# Designing a minibinder for elongation factor Ts

The target is elongation factor Ts from the Patescibacteria group.

Target sequence: MVISADTVKALRERTGVSVMACKKALEDAGGDMKKATALLAEQSALIVEKKQGRTLSAGTVAAYIHNNAQVGAMVLLSCETDFVSKNEAFTSLAYDIAMHAAAMRSQSIEVLMAEPYIKNTAQTVGERIAAEVQKFGERIEVSDFSVFSVR

Starting binder: GPARGARQSRAQEELIDRLVDEAVDTMELMGVSERRVREAERELRRLVALIPWLDDDQVTAFVHMYVDSVIDGTDEPFVRRLREFLAQ

The predicted pose of the binder on its target:
């Protein structure tokens, strides 16, 4: 079975998962992109379940104010350690979730987690967070958020 | 905090060996030069030895994150802090 660098890059672009995990998933899938994607989704779900109940001792607060200054949001994205909370990928995700919450005017954490993610509508916000849990090996969740809108 | 004098278990040492082998194969596949791959392998083993309190999932994530940084040519804050410690 020959797995090309281009195929690995394509799976990584679709899923946001590490290069090593993408290569492994493609090997296990015999090069089939759809099967590899499904394998990665299964792994994400299993890791999220495994991490339930772990203590959330770190995190970041992100804020997004839309350019018109008519809507904005703040998000507390929690994780287990400062190794994750200070990572640029983690802090960028927190900002992007704040932007999502502002754009959608999300009404609750339950609604937010179920919404199609504005940066990649092929997945929900919850699924995007599960991919981050898989990436870092830590429990990660939105602990709180607020949306403010003039209208 | 981590336990003082913590050691990686035999099972975790075997996991790390497999992860490093897979990391080398991945970097080679993605076009990283032979010299840079050798440098990365040596550095990765030294960095992992500095964080023996990580569990298997955390050490796996660390290796994956390190390899992503090598392939992308980026500077990860965790990796930078550990490099600074090694340089003292």
């Amino acid at each position: 079975m020959v797995i090309s660098a281009d195929t690995v890059k394509a799976l990584r672009e679709r899923t946001g998962v590490s290069v090593m995990a993408c290569k492994k998933a493609l090997e296990d899938a015999g090069g089939d992109m759809k099967k590899a994607t499904a394998l990665l989704a299964e792994q994400s779900a299993l890791i999220v379940e495994k991490k339930q109940g772990r203590t959330l001792s770190a995190g970041t607060v992100a804020a997004y104010i839309h350019n018109n200054a008519q809507v904005g949001a703040m998000v507390l994205l929690s994780c287990e350690t400062d190794f994750v909370s200070k990572n640029e990928a983690f802090t960028s995700l927190a900002y992007d979730i704040a932007m999502h919450a502002a754009a959608m005017r999300s009404q609750s954490i339950e609604v937010l987690m179920a919404e199609p993610y504005i940066k990649n509508t092929a997945q929900t916000v919850g699924e995007r967070i599960a991919a981050e849990v898989q990436k870092f090996g830590e429990r990660i969740e939105v602990s709180d958020f607020s949306v403010f809108s003039v209208r | 905090g981590p336990a003082r004098g913590a050691r990686q278990s035999r099972a975790q040492e075997e996991l790390i060996d497999r992860l490093v082998d897979e990391a080398v194969d991945t970097m080679e596949l993605m076009g990283v030069s032979e010299r840079r791959v050798r440098e990365a392998e040596r550095e990765l083993r030294r960095l992992v030895a500095l964080i023996p309190w990580l569990d298997d999932d955390q050490v796996t994530a660390f290796v994956h994150m390190y390899v992503d940084s090598v392939i992308d040519g980026t500077d990860e804050p965790f990796v930078r802090r550990l490099r600074e410690f090694l340089a003292q």

Every structure and outcome here is a model's prediction, and none has been checked by experiment.

## Binder helices 1 and 4

Problem: The first mutant swaps binder leucine 19 to methionine, alanine 23 to leucine and arginine 81 to tyrosine. Leu19 grazes the target's Met20, Ala23 rests against it, and Arg81 brushes target Asp82, Phe83 and Lys86. What do these swaps do?

Solution: The modelled interaction is essentially unchanged, so the starting design remains the template, our best so far. Met19 and Leu23 repeat the old contacts, while Tyr81 settles against target Phe83 without evident benefit.

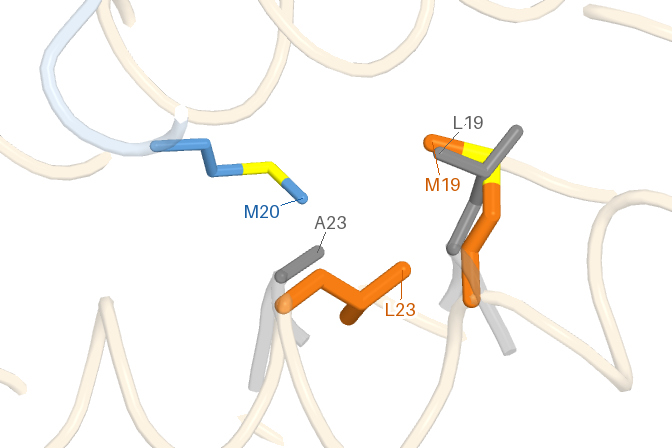
Alanine 23 to leucine and leucine 19 to methionine beside target Met20, with old side chains gray, new ones orange and target residues blue. In every panel, a dashed line is a polar contact in that particular model; only those that persist from model to model count as bonds in the text.

Problem: Now take alanine 61 to glycine, arginine 81 to glutamine and leucine 82 to valine. Ala61 lies against target Phe136, Arg81 makes only glancing contacts, and Leu82 has no steady partner. How does this mutant compare?

Solution: It scores above the template and replaces it. Gln81 hydrogen-bonds to target Asn87 and the backbone of target Phe83, whose ring also meets binder Val82 and Phe85. These gains plausibly outweigh Gly61's looser contact, though no swap is tested alone.

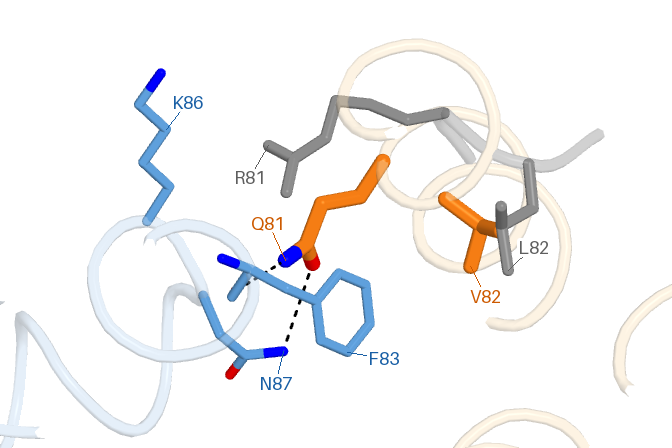
Arginine 81 to glutamine and leucine 82 to valine near target Phe83, Lys86 and Asn87, with the old binder laid onto the new pose.

## Around binder helix 3

Problem: Binder Asp68 forms a salt bridge with target Arg12, touches Ser18 and hydrogen-bonds to the Val19 backbone. Binder Ile71 contacts target Val19, while Gln58 and Gly61 skim the region around target Phe136. What follows from glutamine 58 to asparagine, glycine 61 to isoleucine, aspartate 68 to tryptophan and isoleucine 71 to valine?

Solution: The modelled interaction gets much weaker. Trp68 lies against target Arg12, Val17 and Ser18 without the old polar bonds. Ile61 reaches target Phe136 and Gly137, but Asn58 and Val71 make little contact. Added bulk may unseat the helix, since binder Phe62 and Met65 leave target Phe83.

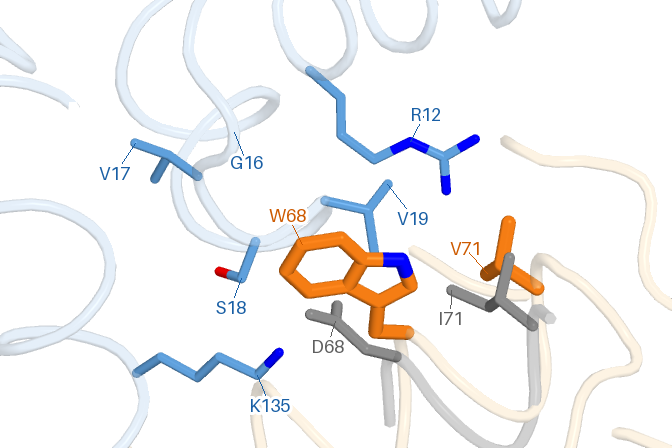
Aspartate 68 to tryptophan and isoleucine 71 to valine, facing target Arg12, Val17, Ser18 and Val19.

Problem: Suppose we swap aspartate 68 to serine and phenylalanine 78 to valine. Asp68 pairs with target Arg12, and Phe78 leans on target Phe83. Where does this mutant land?

Solution: It scores below the template. Both shorter side chains hardly reach their partners, so polar bonds and aromatic packing probably go unreplaced.

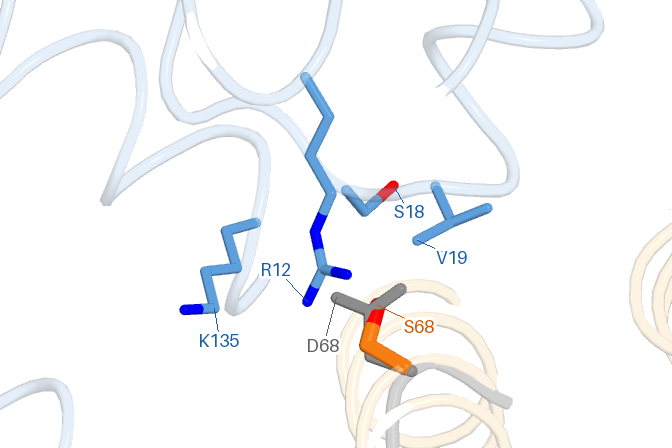
Aspartate 68 to serine near target Arg12, Ser18 and Val19.

Problem: What about alanine 23 to threonine, aspartate 68 to tyrosine and phenylalanine 78 to leucine? The old residues meet target Met20, Arg12 and Phe83, respectively.

Solution: The combination is predicted to destabilize the complex greatly. Thr23 only grazes target Met20, Tyr68 touches Arg12 without a salt bridge, and Leu78 turns to Phe136. Binder Phe62 and Met65 also leave target Phe83, so stripping that ring of partners is one likely cause.

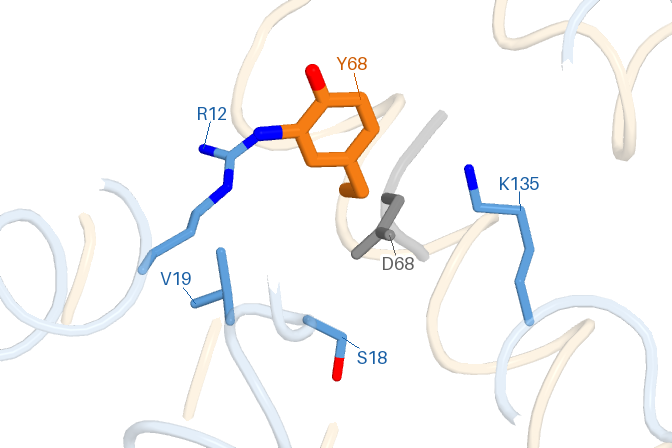
Aspartate 68 to tyrosine beside target Arg12, Ser18, Val19 and Lys135.

Problem: Binder Gly5, Glu41 and Leu50 have no lasting target contacts, and Gly61 passes lightly by target Phe136. What happens with glycine 5 to arginine, glutamate 41 to lysine, leucine 50 to tyrosine and glycine 61 to alanine?

Solution: The mutant scores level with the template, which stays. The first three positions remain unengaged, and Ala61 regains target Phe136. Elsewhere, gains and losses around target Phe83 may cancel.

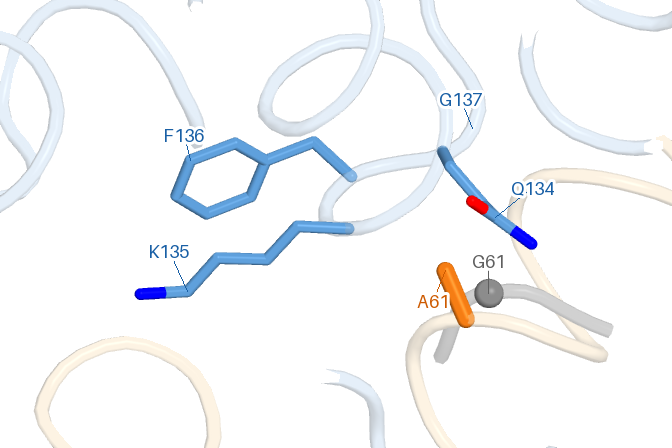
Glycine 61 to alanine near target Lys135, Phe136 and Gly137.

## Binder helix 1 and target Met20

Problem: Consider glutamate 22 to glutamine, alanine 23 to glycine, aspartate 25 to threonine and threonine 26 to serine. Thr26 nestles against target Val19, Met20 and Lys23, and Ala23 against Met20; Glu22 and Asp25 merely brush this patch. Does the prediction move?

Solution: It holds steady, and the template is kept. All four new residues touch the target only lightly, suggesting that close packing here contributes little.

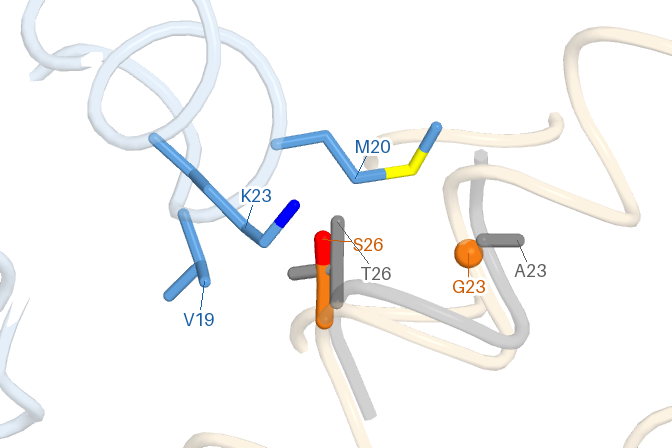
Threonine 26 to serine and alanine 23 to glycine, opposite target Val19, Met20 and Lys23.

Problem: Binder His64 hydrogen-bonds to target Ser18, and binder Asp55 pairs with target Arg54. Glu22 and Thr26 face target Met20. How do glutamate 22 to isoleucine, threonine 26 to glutamine, aspartate 55 to tyrosine and histidine 64 to methionine fare?

Solution: Together they are computed to be strongly unfavorable. Ile22 and Gln26 lie against target Met20, Tyr55 against Arg54, and Met64 against Ser18, Met20 and Lys135. Losing histidine's hydrogen bond may matter, since methionine cannot supply it, but the blame is not isolated.

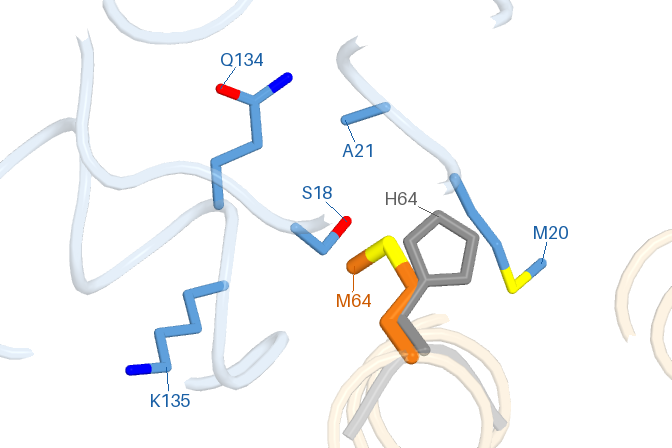
Histidine 64 to methionine among target Ser18, Met20, Ala21 and Lys135.

Problem: Next come glutamate 22 to tyrosine, threonine 26 to tyrosine, glutamine 58 to isoleucine and isoleucine 71 to leucine. Thr26 and Ile71 share target Val19, while Glu22 skims target Met20 and Gln58 skims Glu80 and its surroundings. What would you expect?

Solution: The mutant scores far below the template, and the model cannot place it reliably on the target. Two large rings might crowd helix 1, but there are no trustworthy contacts to tell us.

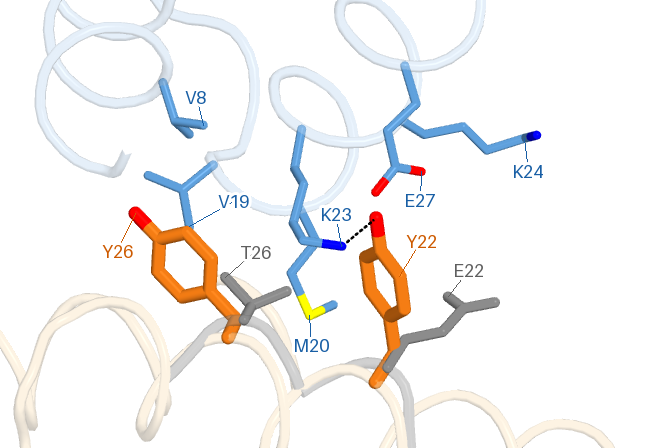
Threonine 26 to tyrosine and glutamate 22 to tyrosine near target Val19, Met20 and Lys23.

## Binder helix 4 and target Phe83

Problem: Binder Gln81 hydrogen-bonds to target Phe83 and Asn87, and Leu19 just reaches target Met20. What comes of leucine 19 to tyrosine with glutamine 81 to valine?

Solution: The modelled interaction gets weaker. Tyr19 remains marginal, while Val81 loses steady contact altogether. Position 81 is the likelier cause, as valine's short side chain cannot hydrogen-bond.

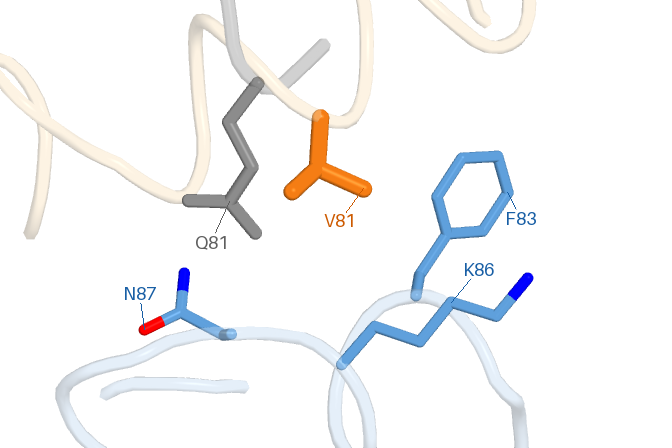
Glutamine 81 to valine beside target Phe83, Lys86 and Asn87.

Problem: Try alanine 23 to glycine with phenylalanine 85 to tyrosine. Ala23 touches target Met20, and Phe85 rests on target Asp82 and Phe83. Which way does this go?

Solution: The pair is predicted to stabilize the complex, giving a new template. Tyr85 stays on target Phe83, and Gly23 only brushes Met20. Gly23 appeared earlier in a neutral mutant, which hints at the tyrosine, but the contacts do not explain the gain.

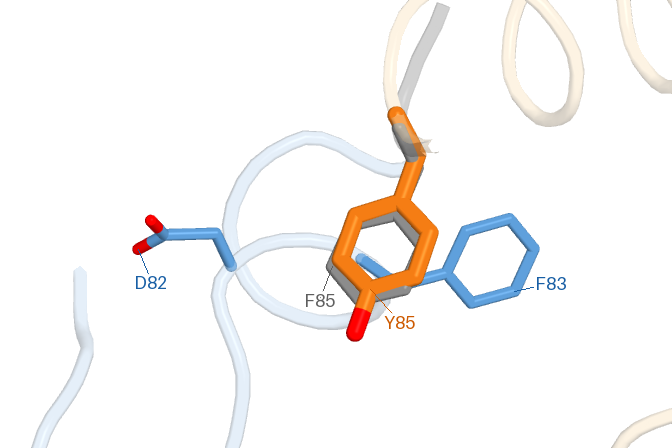
Phenylalanine 85 to tyrosine next to target Asp82 and Phe83.

Problem: Binder Ile51 has no steady partner, Phe62 touches target Phe83, Asp68 bonds to target Arg12 and Val19, and Gln81 to target Phe83 and Asn87. What is the effect of isoleucine 51 to valine, phenylalanine 62 to isoleucine, aspartate 68 to isoleucine and glutamine 81 to histidine?

Solution: The modelled interaction gets stronger, and all four swaps enter the template. Val51 stays unengaged and Ile62 keeps target Phe83. His81 retains the backbone hydrogen bond and adds packing with target Lys86. Ile68 gives up its polar bonds to lie against target Ser18 and Lys135, while binder His64 now hydrogen-bonds to target Gln134. Helix 3 apparently finds a fit that repays the lost salt bridge.

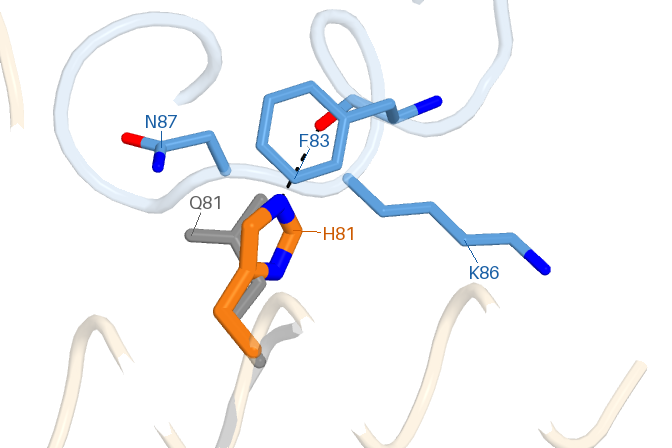
Glutamine 81 to histidine against target Phe83, Lys86 and Asn87.

## Across the binding face

Problem: Binder Leu29 contacts target Ile3 and Lys23, Met65 covers target Lys135 and Phe136, Ile68 meets target Ser18 and Lys135, and Trp53 has no regular partner. What if we swap leucine 29 to phenylalanine, tryptophan 53 to phenylalanine, methionine 65 to alanine and isoleucine 68 to aspartate?

Solution: The result is computed to be highly unfavorable. Phe29 extends to target Ser4 and Ala5, Phe53 stays unengaged, and Asp68 recovers target Arg12. However, Ala65 loses contact, and neither it nor Asp68 packs against target Lys135, a plausible cost.

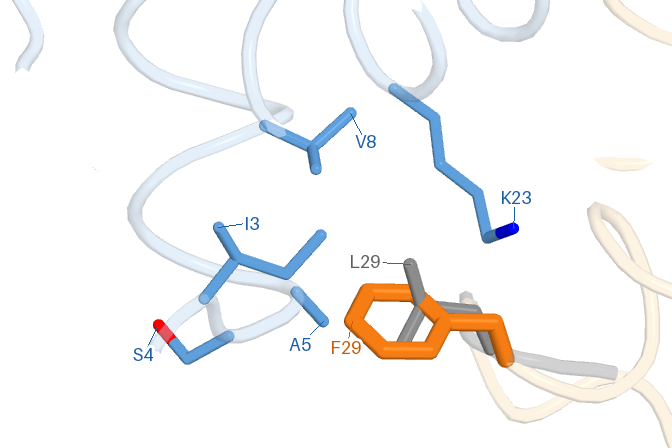
Leucine 29 to phenylalanine among target Ile3, Ser4, Ala5 and Lys23.

Problem: Binder Asp57 forms salt bridges with target Lys51 and Arg54. Asp25 grazes target Lys23, which Leu29 touches along with Ile3. How does the complex respond to aspartate 25 to proline, leucine 29 to phenylalanine and aspartate 57 to leucine?

Solution: Its predicted stability falls sharply. Leu57 touches target Lys51 but offers no complementary charge, and Pro25, still barely in contact, may distort helix 1. Phe29 again broadens its contacts, yet appears in both of these losses and cannot be cleared.

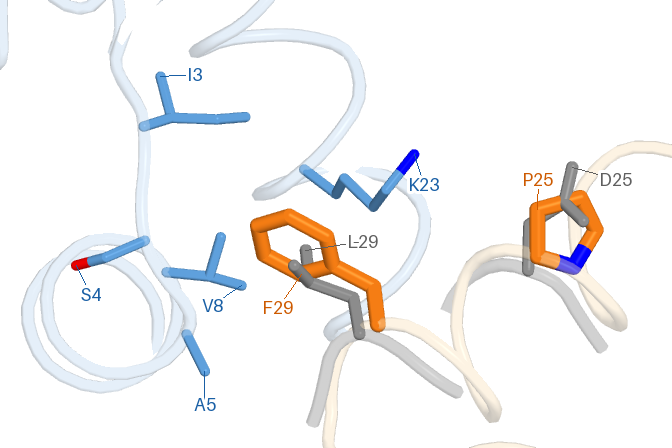
Leucine 29 to phenylalanine and aspartate 25 to proline near target Ile3, Ala5 and Lys23.

Problem: Binder Glu22 skims target Met20, and Phe78 sits against target Phe83. What do glutamate 22 to alanine and phenylalanine 78 to methionine bring?

Solution: The modelled interaction gets far weaker. Ala22 remains peripheral, and Met78 scarcely reaches target Phe83. Together with the valine and leucine mutants, this suggests that position 78 benefits from an aromatic ring.

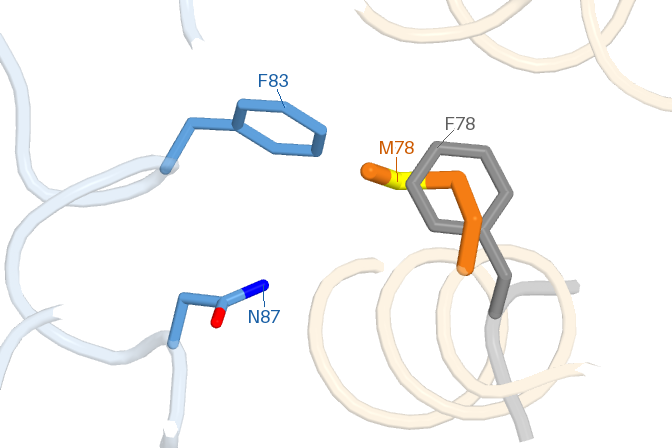
Phenylalanine 78 to methionine near target Phe83 and Asn87.

Problem: Binder Asp55 pairs with target Arg54, Ile71 contacts target Val19, and Tyr85 contacts target Phe83. Where do aspartate 55 to arginine, isoleucine 71 to valine and tyrosine 85 to valine leave us?

Solution: The predicted stability is about the same, so the template stands. Arg55 approaches the like-charged target Arg54 but finds a salt bridge with Glu80. Val71 loosens, while Val85 touches target Asp82 and Phe83. Binder Val51 and Leu86 replace Ile62 and Phe78 on that ring, perhaps compensating.

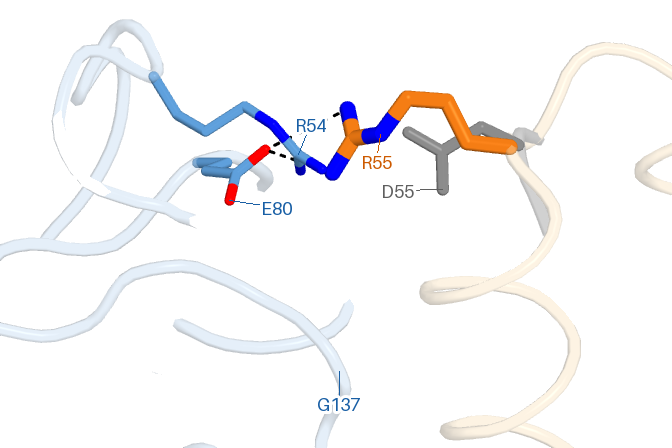
Aspartate 55 to arginine beside target Arg54 and Glu80.

Problem: Binder Ile68 lies against target Ser18 and Lys135, and His81 against target Phe83, Lys86 and Asn87. What happens with isoleucine 68 to aspartate and histidine 81 to arginine, both starting residues?

Solution: This mutant scores far below the template. Asp68 regains its polar bonds, but Arg81 only brushes target Phe83 and Asn87. Binder His64 also loses its bond to target Gln134, and Asp57 its bridge to Arg54. The restored salt bridge seemingly cannot cover these losses, though the two swaps' effects are inseparable.

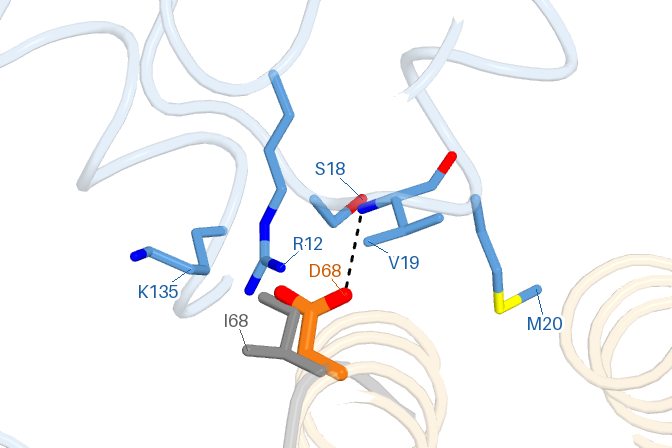
Isoleucine 68 to aspartate among target Arg12, Ser18, Val19 and Lys135.

## The overall interface

The best design is the template that introduced Val51, Ile62, Ile68 and His81, carrying forward Gly23, Gly61, Val82 and Tyr85. It scores far above the start, with a confidently predicted interface.

Best design: GPARGARQSRAQEELIDRLVDEGVDTMELMGVSERRVREAERELRRLVALVPWLDDDQVTGIVHMYVISVIDGTDEPFVRHVREYLAQ

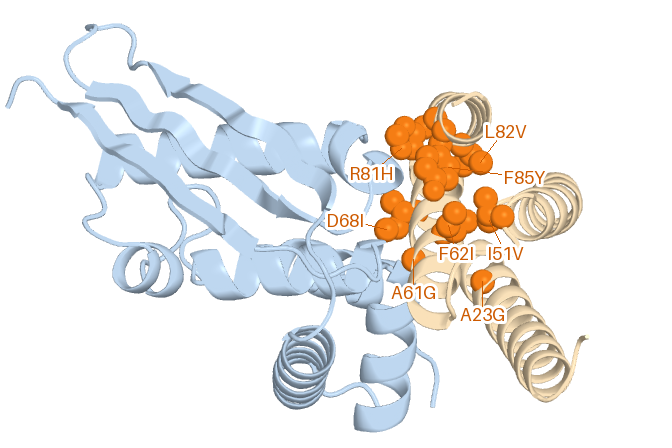
The whole final complex, with the target pale blue, the binder pale orange and side chains that differ from the start as orange spheres.

Since the swaps came in groups, preferences at single positions are inferences. The predictions favor surrounding target Phe83 with nonpolar and aromatic side chains: binder Ile62, Phe78, Val82 and Tyr85. At binder position 81 they favor histidine or glutamine, able to hydrogen-bond to that phenylalanine's backbone.

Along binder helix 3, they favor His64 bonding to target Gln134, with Met65 and Ile68 against target Lys135. Binder Asp57 complements target Lys51 and Arg54. Binder Met30, Val63, Val67 and Asp72 also contact the target around Arg12, Val19 and Met20, but were never varied.

The predictions argue against replacing binder Phe78, removing the charge at 57, or putting large rings or serine at 68. Proline in helix 1 and bulkier residues at 26 or 29 are also suspect, whereas small residues at 23 and 26 appear well tolerated.